Changing a nanobody against a 2Fe-2S ferredoxin

The target is a 2Fe-2S ferredoxin from Cytophagales: MPKITIKNLNNQEVDLYDPNKSVLQHLGEAYIDWMQACGGKGRCTTCAMVVHNGTQYLNVLTAAEEKFKNLGRLNSNQRLACQCVASGDIVISTPEKYQLPHVNYSDN

The starting nanobody, numbered sequentially rather than by an antibody scheme, is: EVQLVESGGGLVQPGGSLRLSCAASGRTSSIYAFAWFRQAPGQEREFVAGIRWRGTASLYADSVRGRFTNSRDNSKNTLYLQMNSLRAEDTAVYYCAATTRLYIPNPRKESSYDYWGQGTLVTVSS

Modelled complex:
Amino acid sequence: MPKITIKNLNNQEVDLYDPNKSVLQHLGEAYIDWMQACGGKGRCTTCAMVVHNGTQYLNVLTAAEEKFKNLGRLNSNQRLACQCVASGDIVISTPEKYQLPHVNYSDN
Amino acid sequence: EVQLVESGGGLVQPGGSLRLSCAASGRTSSIYAFAWFRQAPGQEREFVAGIRWRGTASLYADSVRGRFTNSRDNSKNTLYLQMNSLRAEDTAVYYCAATTRLYIPNPRKESSYDYWGQGTLVTVSS
């Protein structure tokens, strides 16, 4: 079963059990707090994730992601968790800019 | 060393309501999440609902979403399952489960939970 490893949440693992659900949906269904100001609609960048490994397992950039990259609001090492479906193991982190105040993030 | 005791099961007519309770004791400060599972005769145990002990996160199986509601009373270490609009297919033994692991890969899987109650029978019959 593919999994998400979240580096800056103490390498916590989340199962990718449904190939039709987004990375953001899997995070929520594993009780992981993740910023999503637009509710996962692709209208903002707050659900961004830094992808450290497994980019080849993610779908191609969506129109929303291309828009934000063209505007300089989505970095080259980032994807929007609400726009991504993963078919293999990925290693991600929460960008510092979008970290939630009540969550204890790890540095290593 | 967490003990879980379910109560509130019984016989109810279709369309009726029932509230299950799960009282936790022992090392309850270590609990990360609770879940309800159910098992009908001849079936595998299935996920019904889950709740993270801290925060507001709750999960529901598709078959019960909109009809069942998790809640908790942290001062009493008690998890509740409010079951409304009950149907015959809801007939099962309902189990409370808990985990003390800080993070779990899939809260819907039985293997995510280390502590289990003995179950309470819910029968929905006219």

All structures and shifts in binding here are computed predictions, not measurements.

1. Problem: What does Ile51Met do in the nanobody's CDR2? The starting design has no reliable pose, so Ile51 has no known partner. Solution: Predicted affinity is essentially unchanged. The pose stays uncertain, and the starting design remains the baseline.

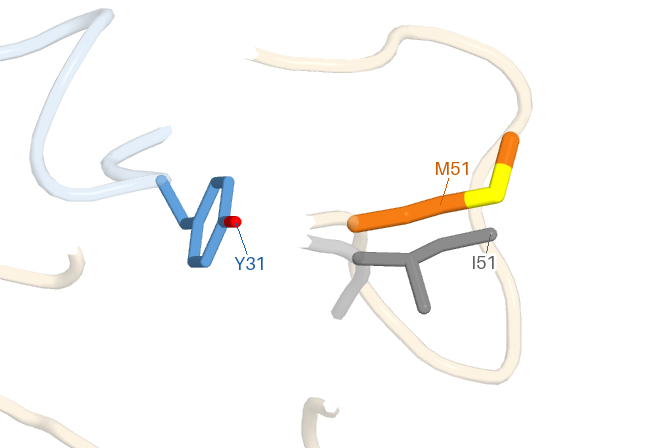
Ile51Met near target Tyr31, with the old side chain gray, the new one orange and target residues blue. Each close-up shows one of several predicted models, with close polar atoms joined by dashes; the discussion ignores those that don't recur across predictions.

2. Problem: What about Tyr32Phe + Leu59Pro + Tyr103Arg + Pro105Arg, across the binding loops? The old residues' contacts are likewise unknown. Solution: Predicted affinity increases, and this becomes the baseline. A defined pose appears, with Phe32 against target Tyr31 and Pro59 against target Glu29 and Tyr31. Arg103 hydrogen-bonds to the target's Asn10 backbone, while Arg105 forms salt bridges with target Glu13 and Asp15, despite target Lys3 nearby. Charge pairing plausibly helps, though no change is isolated.

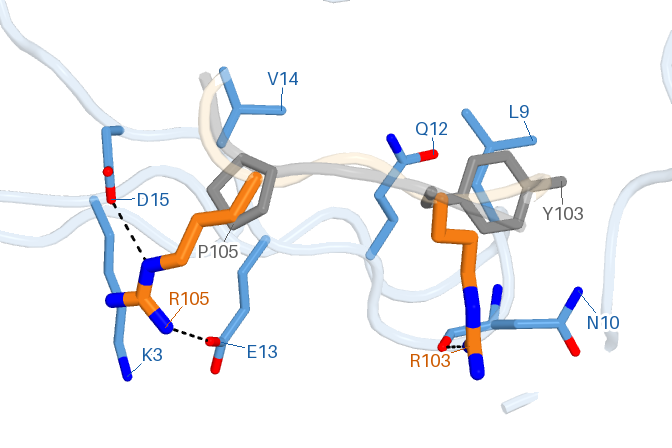
Pro105Arg and Tyr103Arg with target Lys3, Asn10, Gln12, Glu13 and Asp15.

3. Problem: How does Ala33Val + Arg52Lys + Ala57Asn fare? All three old residues touch target Tyr31, and Arg52 and Ala57 also bond to target Asp33. Solution: The predicted gain makes this the baseline. Lys52 keeps the salt bridge to Asp33, Val33 stays against Tyr31, and Asn57 hydrogen-bonds to the target's Gly28 backbone. A snugger fit around Tyr31 may outweigh the hydrogen bonds lost to Asp33.

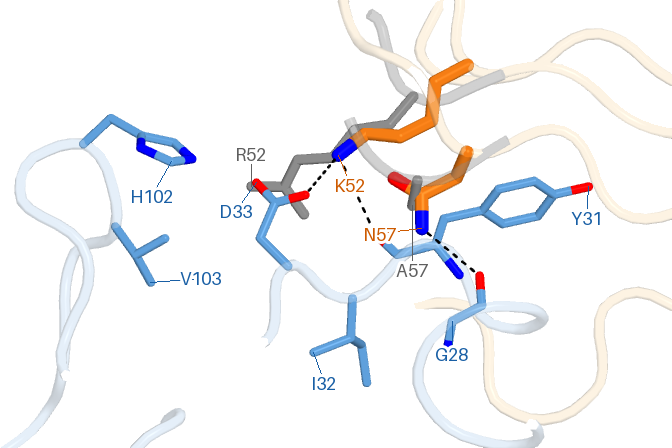
Arg52Lys and Ala57Asn with target Gly28, Tyr31 and Asp33.

4. Problem: Does Ile104Leu matter in CDR3, where Ile104 rests on target Tyr31? Solution: Predicted affinity is higher, and the change is kept. Leu104 touches the same ring, while some contacts elsewhere disappear, so contacts alone do not explain the result. Leucine's different branching may fit better.

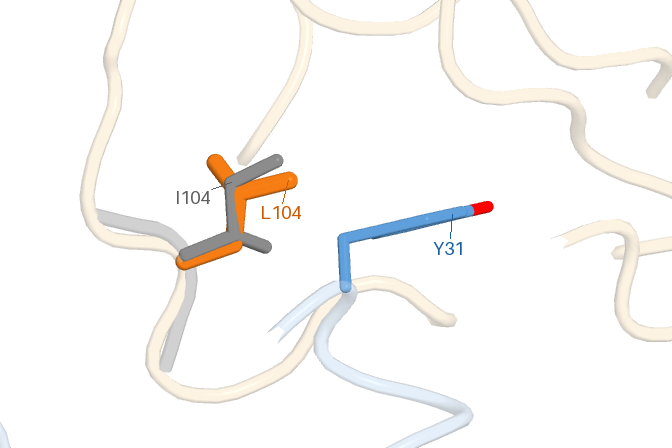
Ile104Leu beside target Tyr31.

5. Problem: What follows from Leu102Tyr + Arg105Ala + Pro107Leu + Tyr113Leu? On the target, Leu102 grazes Gln12, Arg105 pairs with Glu13 and Asp15, Pro107 lies against Ala30 and Tyr31, and Tyr113 brushes Tyr31. Solution: Predicted affinity decreases sharply, so the baseline stands. No dependable pose remains. Removing Arg105's charge is one likely contributor.

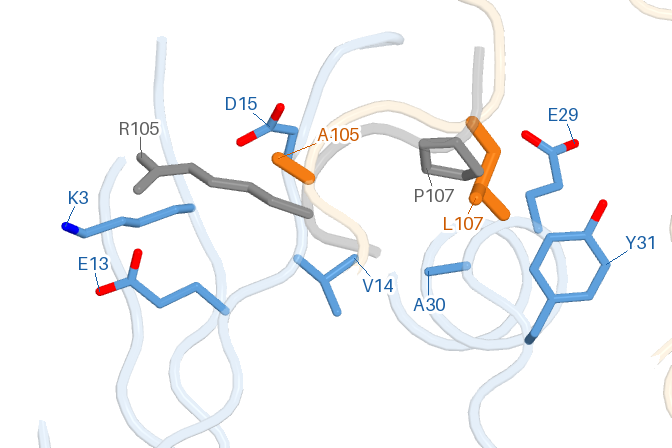
Arg105Ala and Pro107Leu with target Glu13, Asp15, Ala30 and Tyr31.

6. Problem: What happens with Val33Ala + Asn57Gly + Ser58Thr? Val33 and Asn57 flank target Tyr31, Asn57 bonds to target Gly28, and Ser58 has no lasting partner. Solution: A large predicted loss rules the set out. Gly57 loses the hydrogen bond and hardly reaches Tyr31, while Ala33 still touches it. Smaller side chains probably enclose the ring less well.

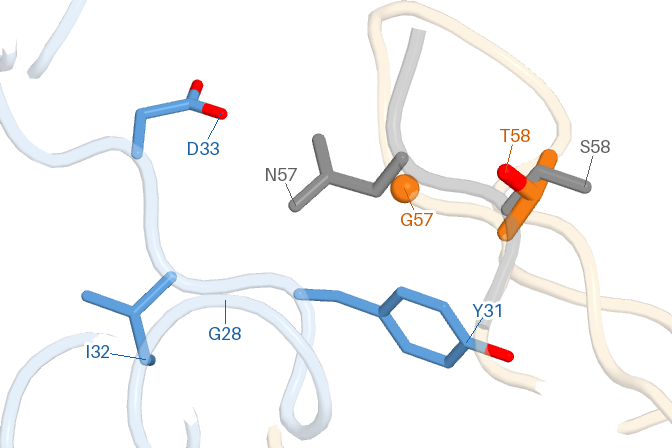
Asn57Gly and Ser58Thr with target Gly28, Tyr31 and Asp33.

7. Problem: How does Pro59Leu + Lys109Arg compare? Pro59 sits against target Glu29 and Tyr31, and Lys109 makes no consistent contact. Solution: Predicted affinity is much lower, and neither change is kept. Arg109 gains a salt bridge to target Asp15 and Leu59 retains proline's partners, but the nanobody's Lys52 and Asn57 lose their hydrogen bonds to the target backbone. Proline's rigidity may hold CDR2 in position.

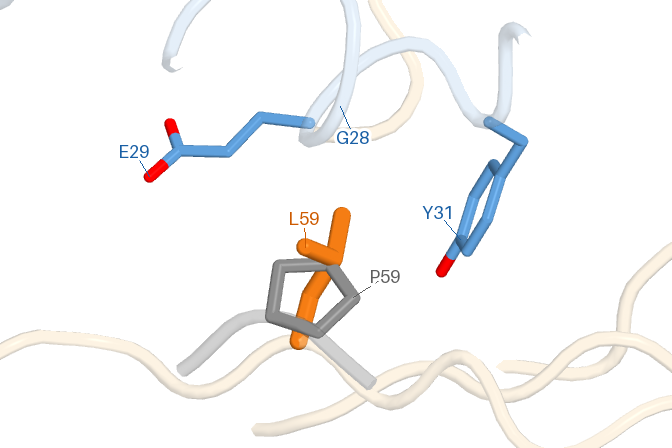
Pro59Leu with target Gly28, Glu29 and Tyr31.

8. Problem: What does Pro59Leu + Leu104Ile + Arg105Ile do? Pro59 and Leu104 touch target Tyr31, and Arg105 engages target Glu13 and Asp15. Solution: The baseline holds, as predicted affinity decreases steeply. The pose becomes uncertain. The set reverses step 4's gain and removes a positive charge, and both probably matter.

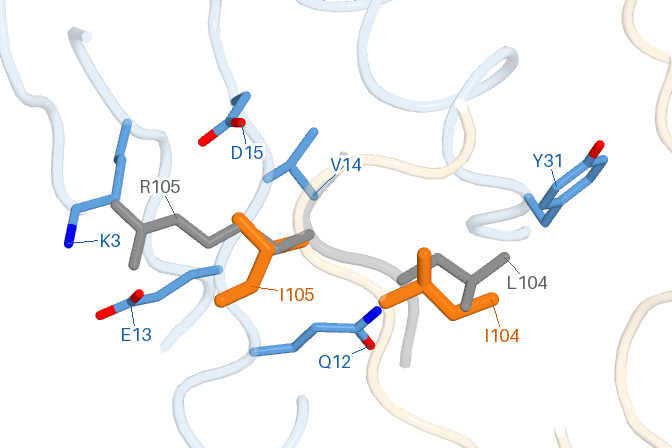
Arg105Ile and Leu104Ile with target Glu13, Asp15 and Tyr31.

9. Problem: What about Val33Ala + Asn57Ala + Arg105Pro? Val33 and Asn57 contact target Tyr31, Asn57 bonds to target Gly28, and Arg105 pairs with target Glu13 and Asp15. Solution: Predicted affinity is far lower, and the set is dropped. CDR2 regains hydrogen bonds to target Asp33, but Pro105 only skims Asp15. Proline lacks both the charge and the backbone NH of arginine, which likely weakens the hold on this strand.

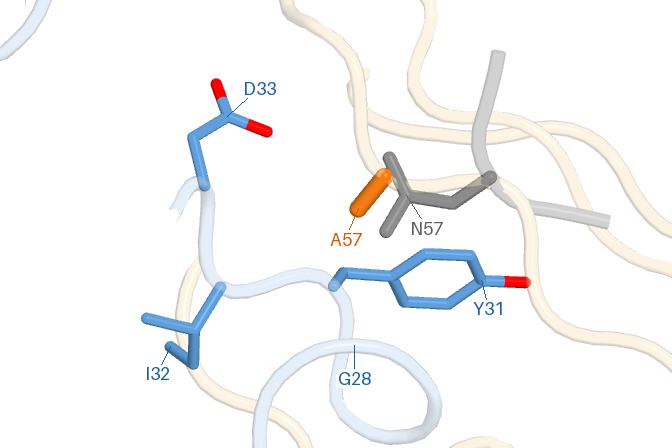
Asn57Ala with target Gly28, Tyr31 and Asp33.

10. Problem: How does Val33Ile + Ile51Val + Arg108Lys turn out? Val33 meets target Tyr31, Ile51 grazes it, and Arg108 bonds to target Tyr17 and Glu29. Solution: The predicted loss is large, leaving the baseline in place. Lys108 still touches Tyr17 but loses the hydrogen bond and salt bridge, and the nanobody's Phe32 leaves Tyr31. Lysine may be unable to span partners as arginine's broad tip does, though Ile33 could also crowd the site.

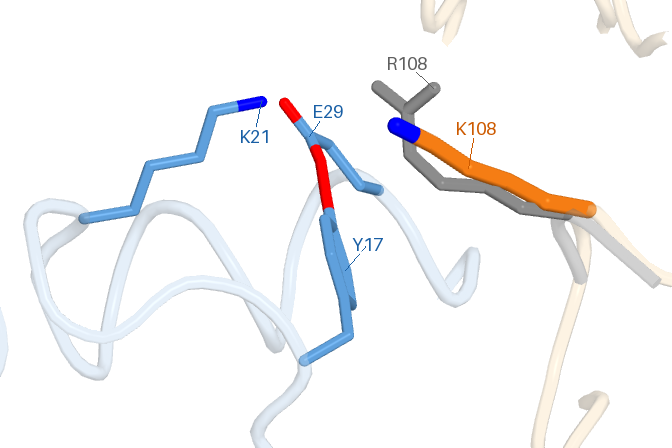
Arg108Lys with target Tyr17, Lys21 and Glu29.

11. Problem: What comes of Arg105His + Pro107Thr + Arg108Asn + Tyr113Ile? The arginines pair with target Glu13, Asp15 and Glu29, Pro107 contacts target Ala30 and Tyr31, and Tyr113 brushes that ring. Solution: Predicted affinity decreases greatly, and nothing is carried forward. No trustworthy pose emerges, plausibly because CDR3 loses charge facing an acidic surface.

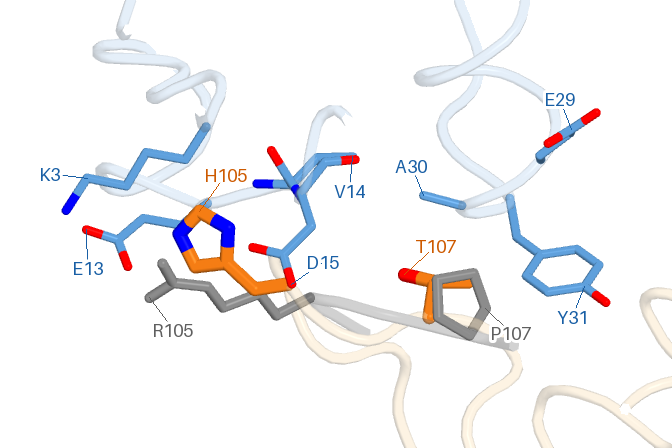
Arg105His and Pro107Thr overlaid on the baseline pose, with target Glu13, Asp15, Ala30 and Tyr31.

12. Problem: And Ile51Leu + Arg103Tyr + Leu104Ile + Asn106Ile? On the target, Ile51 grazes Tyr31, Leu104 rests on it, Arg103 bonds to the Asn10 backbone, and Asn106 bonds to Asp15. Solution: The baseline stays after a heavy predicted loss. The pose is unresolved. Isoleucine's side chain cannot hydrogen-bond to Asp15, and reversing step 4 probably adds to the cost.

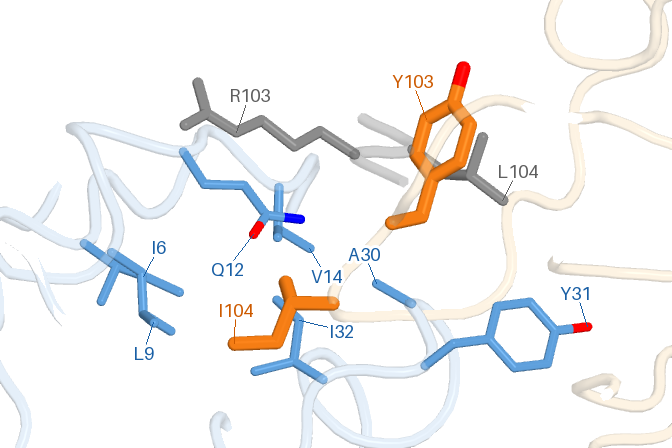
Leu104Ile and Arg103Tyr overlaid on the baseline pose, with target Leu9, Gln12 and Tyr31.

13. Problem: What does Arg105Phe do alone? Arg105 forms salt bridges with target Glu13 and Asp15 and a backbone hydrogen bond with Asp15. Solution: Predicted affinity is much lower, so arginine stays. The model no longer settles on a pose. This isolates position 105 and suggests that an uncharged ring cannot replace a cation between these carboxylates.

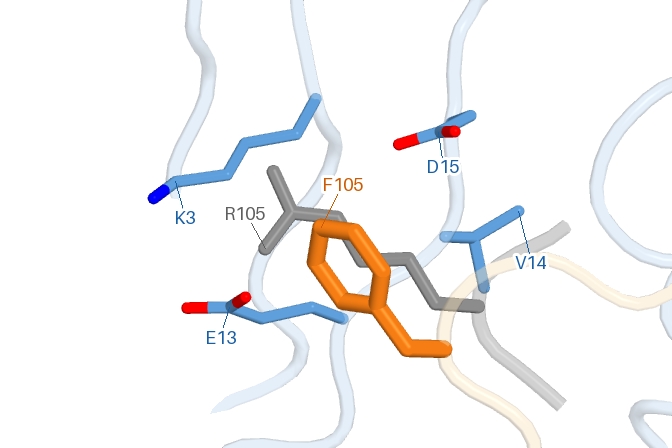
Arg105Phe with target Lys3, Glu13, Val14 and Asp15.

14. Problem: How does Asn57Lys + Leu102Tyr + Arg105Lys perform? On the target, Asn57 bonds to Gly28, Leu102 grazes Gln12, and Arg105 pairs with Glu13 and Asp15. Solution: A large predicted loss leaves the baseline untouched. Lys105 preserves the salt bridges and Lys57 adds one to target Asp33, but hydrogen bonds from binder positions 52 and 57 to the target backbone vanish. A disturbed CDR2 may be responsible, although lysine at 105 is never tested alone.

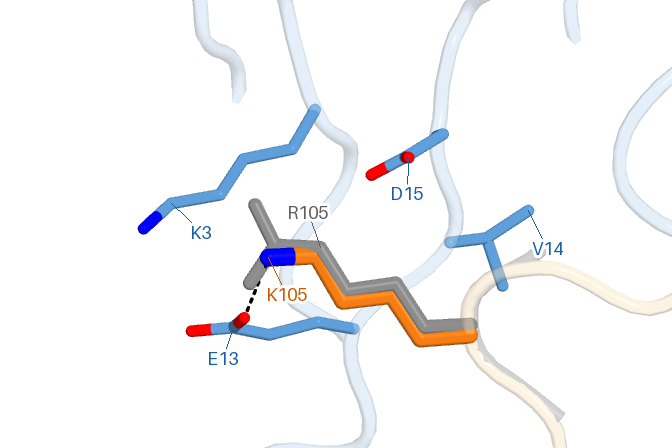
Arg105Lys with target Lys3, Glu13, Val14 and Asp15.

15. Problem: What about Phe34Met + Asn106Arg? Phe34 has no stable target contact, and Asn106 hydrogen-bonds to target Asp15. Solution: Predicted affinity increases, giving a new baseline. Arg106 makes a salt bridge to Asp15, while the nanobody's Arg105 now touches target Val14 and its Pro107 touches target Glu29. The added charge is the likelier cause, though Met34, which makes no steady contact, could act indirectly.

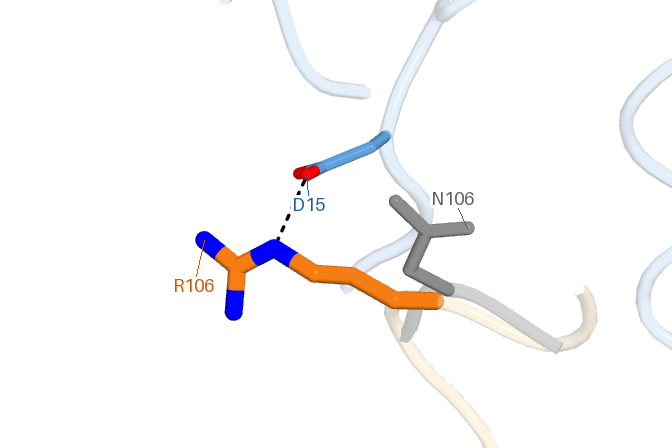
Asn106Arg beside target Asp15.

16. Problem: What results from Lys52Met + Leu104Phe + Arg105Ala + Arg106Met? Lys52 pairs with target Asp33, Leu104 touches target Tyr31, and both arginines engage target Asp15. Solution: Predicted affinity decreases drastically, and the set is discarded. No firm pose survives, probably because several acidic target residues lose their positive partners at once.

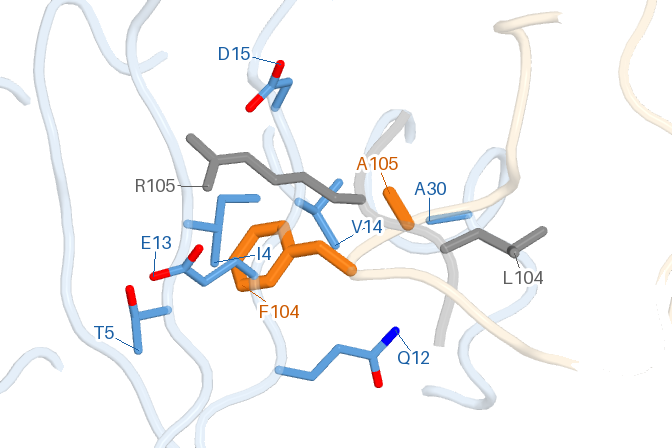
Arg105Ala and Leu104Phe overlaid on the baseline pose, with target Glu13, Val14, Asp15 and Ala30.

17. Problem: How does Val33Ala + Thr56Ser + Arg106Asn fare? Val33 touches target Tyr31, Thr56 has no regular partner, and Arg106 pairs with target Asp15. Solution: Predicted affinity is far lower, so the baseline remains. Asn106 returns to a hydrogen bond, and the packing gained in step 15 disappears. This fits a preference for Arg106, but Ala33, also present in steps 6 and 9, may share the blame.

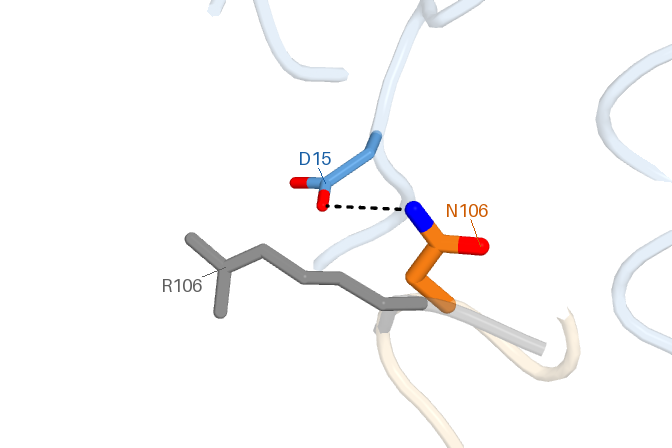
Arg106Asn beside target Asp15.

18. Problem: What does Arg103Tyr + Arg105Ile bring? Arg103 now contacts only target Gln12, while Arg105 lies along target Glu13, Val14 and Asp15. Solution: The predicted loss is large, and the baseline is retained. Tyr103 still touches Gln12, but Ile105 keeps only the backbone hydrogen bond to Asp15. The missing salt bridges are the likely explanation.

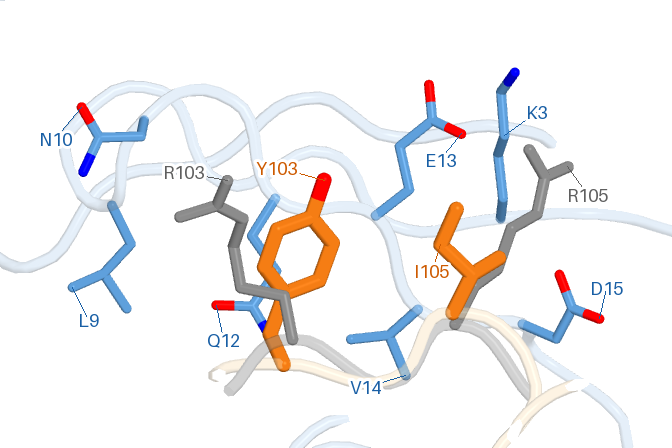
Arg105Ile and Arg103Tyr with target Gln12, Glu13, Val14 and Asp15.

The best design comes from step 15 and carries the changes from steps 2, 3, 4 and 15. It has a confidently modelled interface and far higher predicted affinity than the start.

Its sequence is: EVQLVESGGGLVQPGGSLRLSCAASGRTSSIFVMAWFRQAPGQEREFVAGIKWRGTNSPYADSVRGRFTNSRDNSKNTLYLQMNSLRAEDTAVYYCAATTRLRLRRPRKESSYDYWGQGTLVTVSS

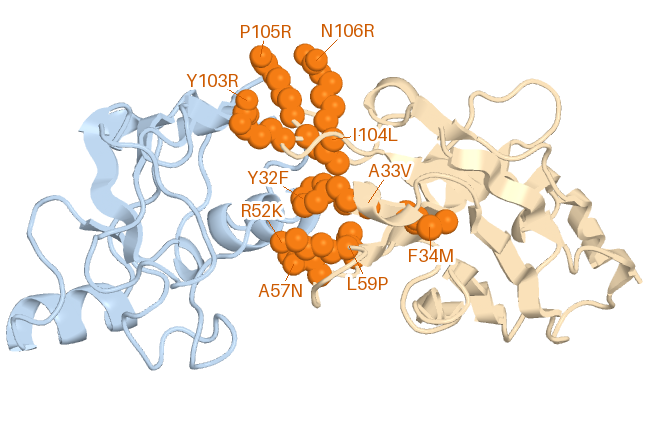
The final complex, with the target pale blue, the nanobody pale orange and side chains that differ from the start as orange spheres.

The predictions favor a binder that surrounds the target's Tyr31 and meets its acidic residues with positive charge. Around Tyr31, they favor the nanobody's Phe32, Val33, Pro59, Leu104 and Pro107, with leucine preferred to isoleucine at 104. The nanobody's Lys52 and Asn57 add hydrogen bonds to the target backbone, and Lys52 also pairs with target Asp33.

In CDR3, the models favor Arg105 against target Glu13 and Asp15, Arg106 against Asp15, and Arg108 between target Tyr17 and Glu29. They disfavor uncharged residues at 105, shrinking the side chains at 33 and 57, and gaining a salt bridge at the expense of CDR2's hydrogen bonds to the target backbone. Only Leu104 and Arg105 have support from single changes; the other preferences are inferred from changes made together.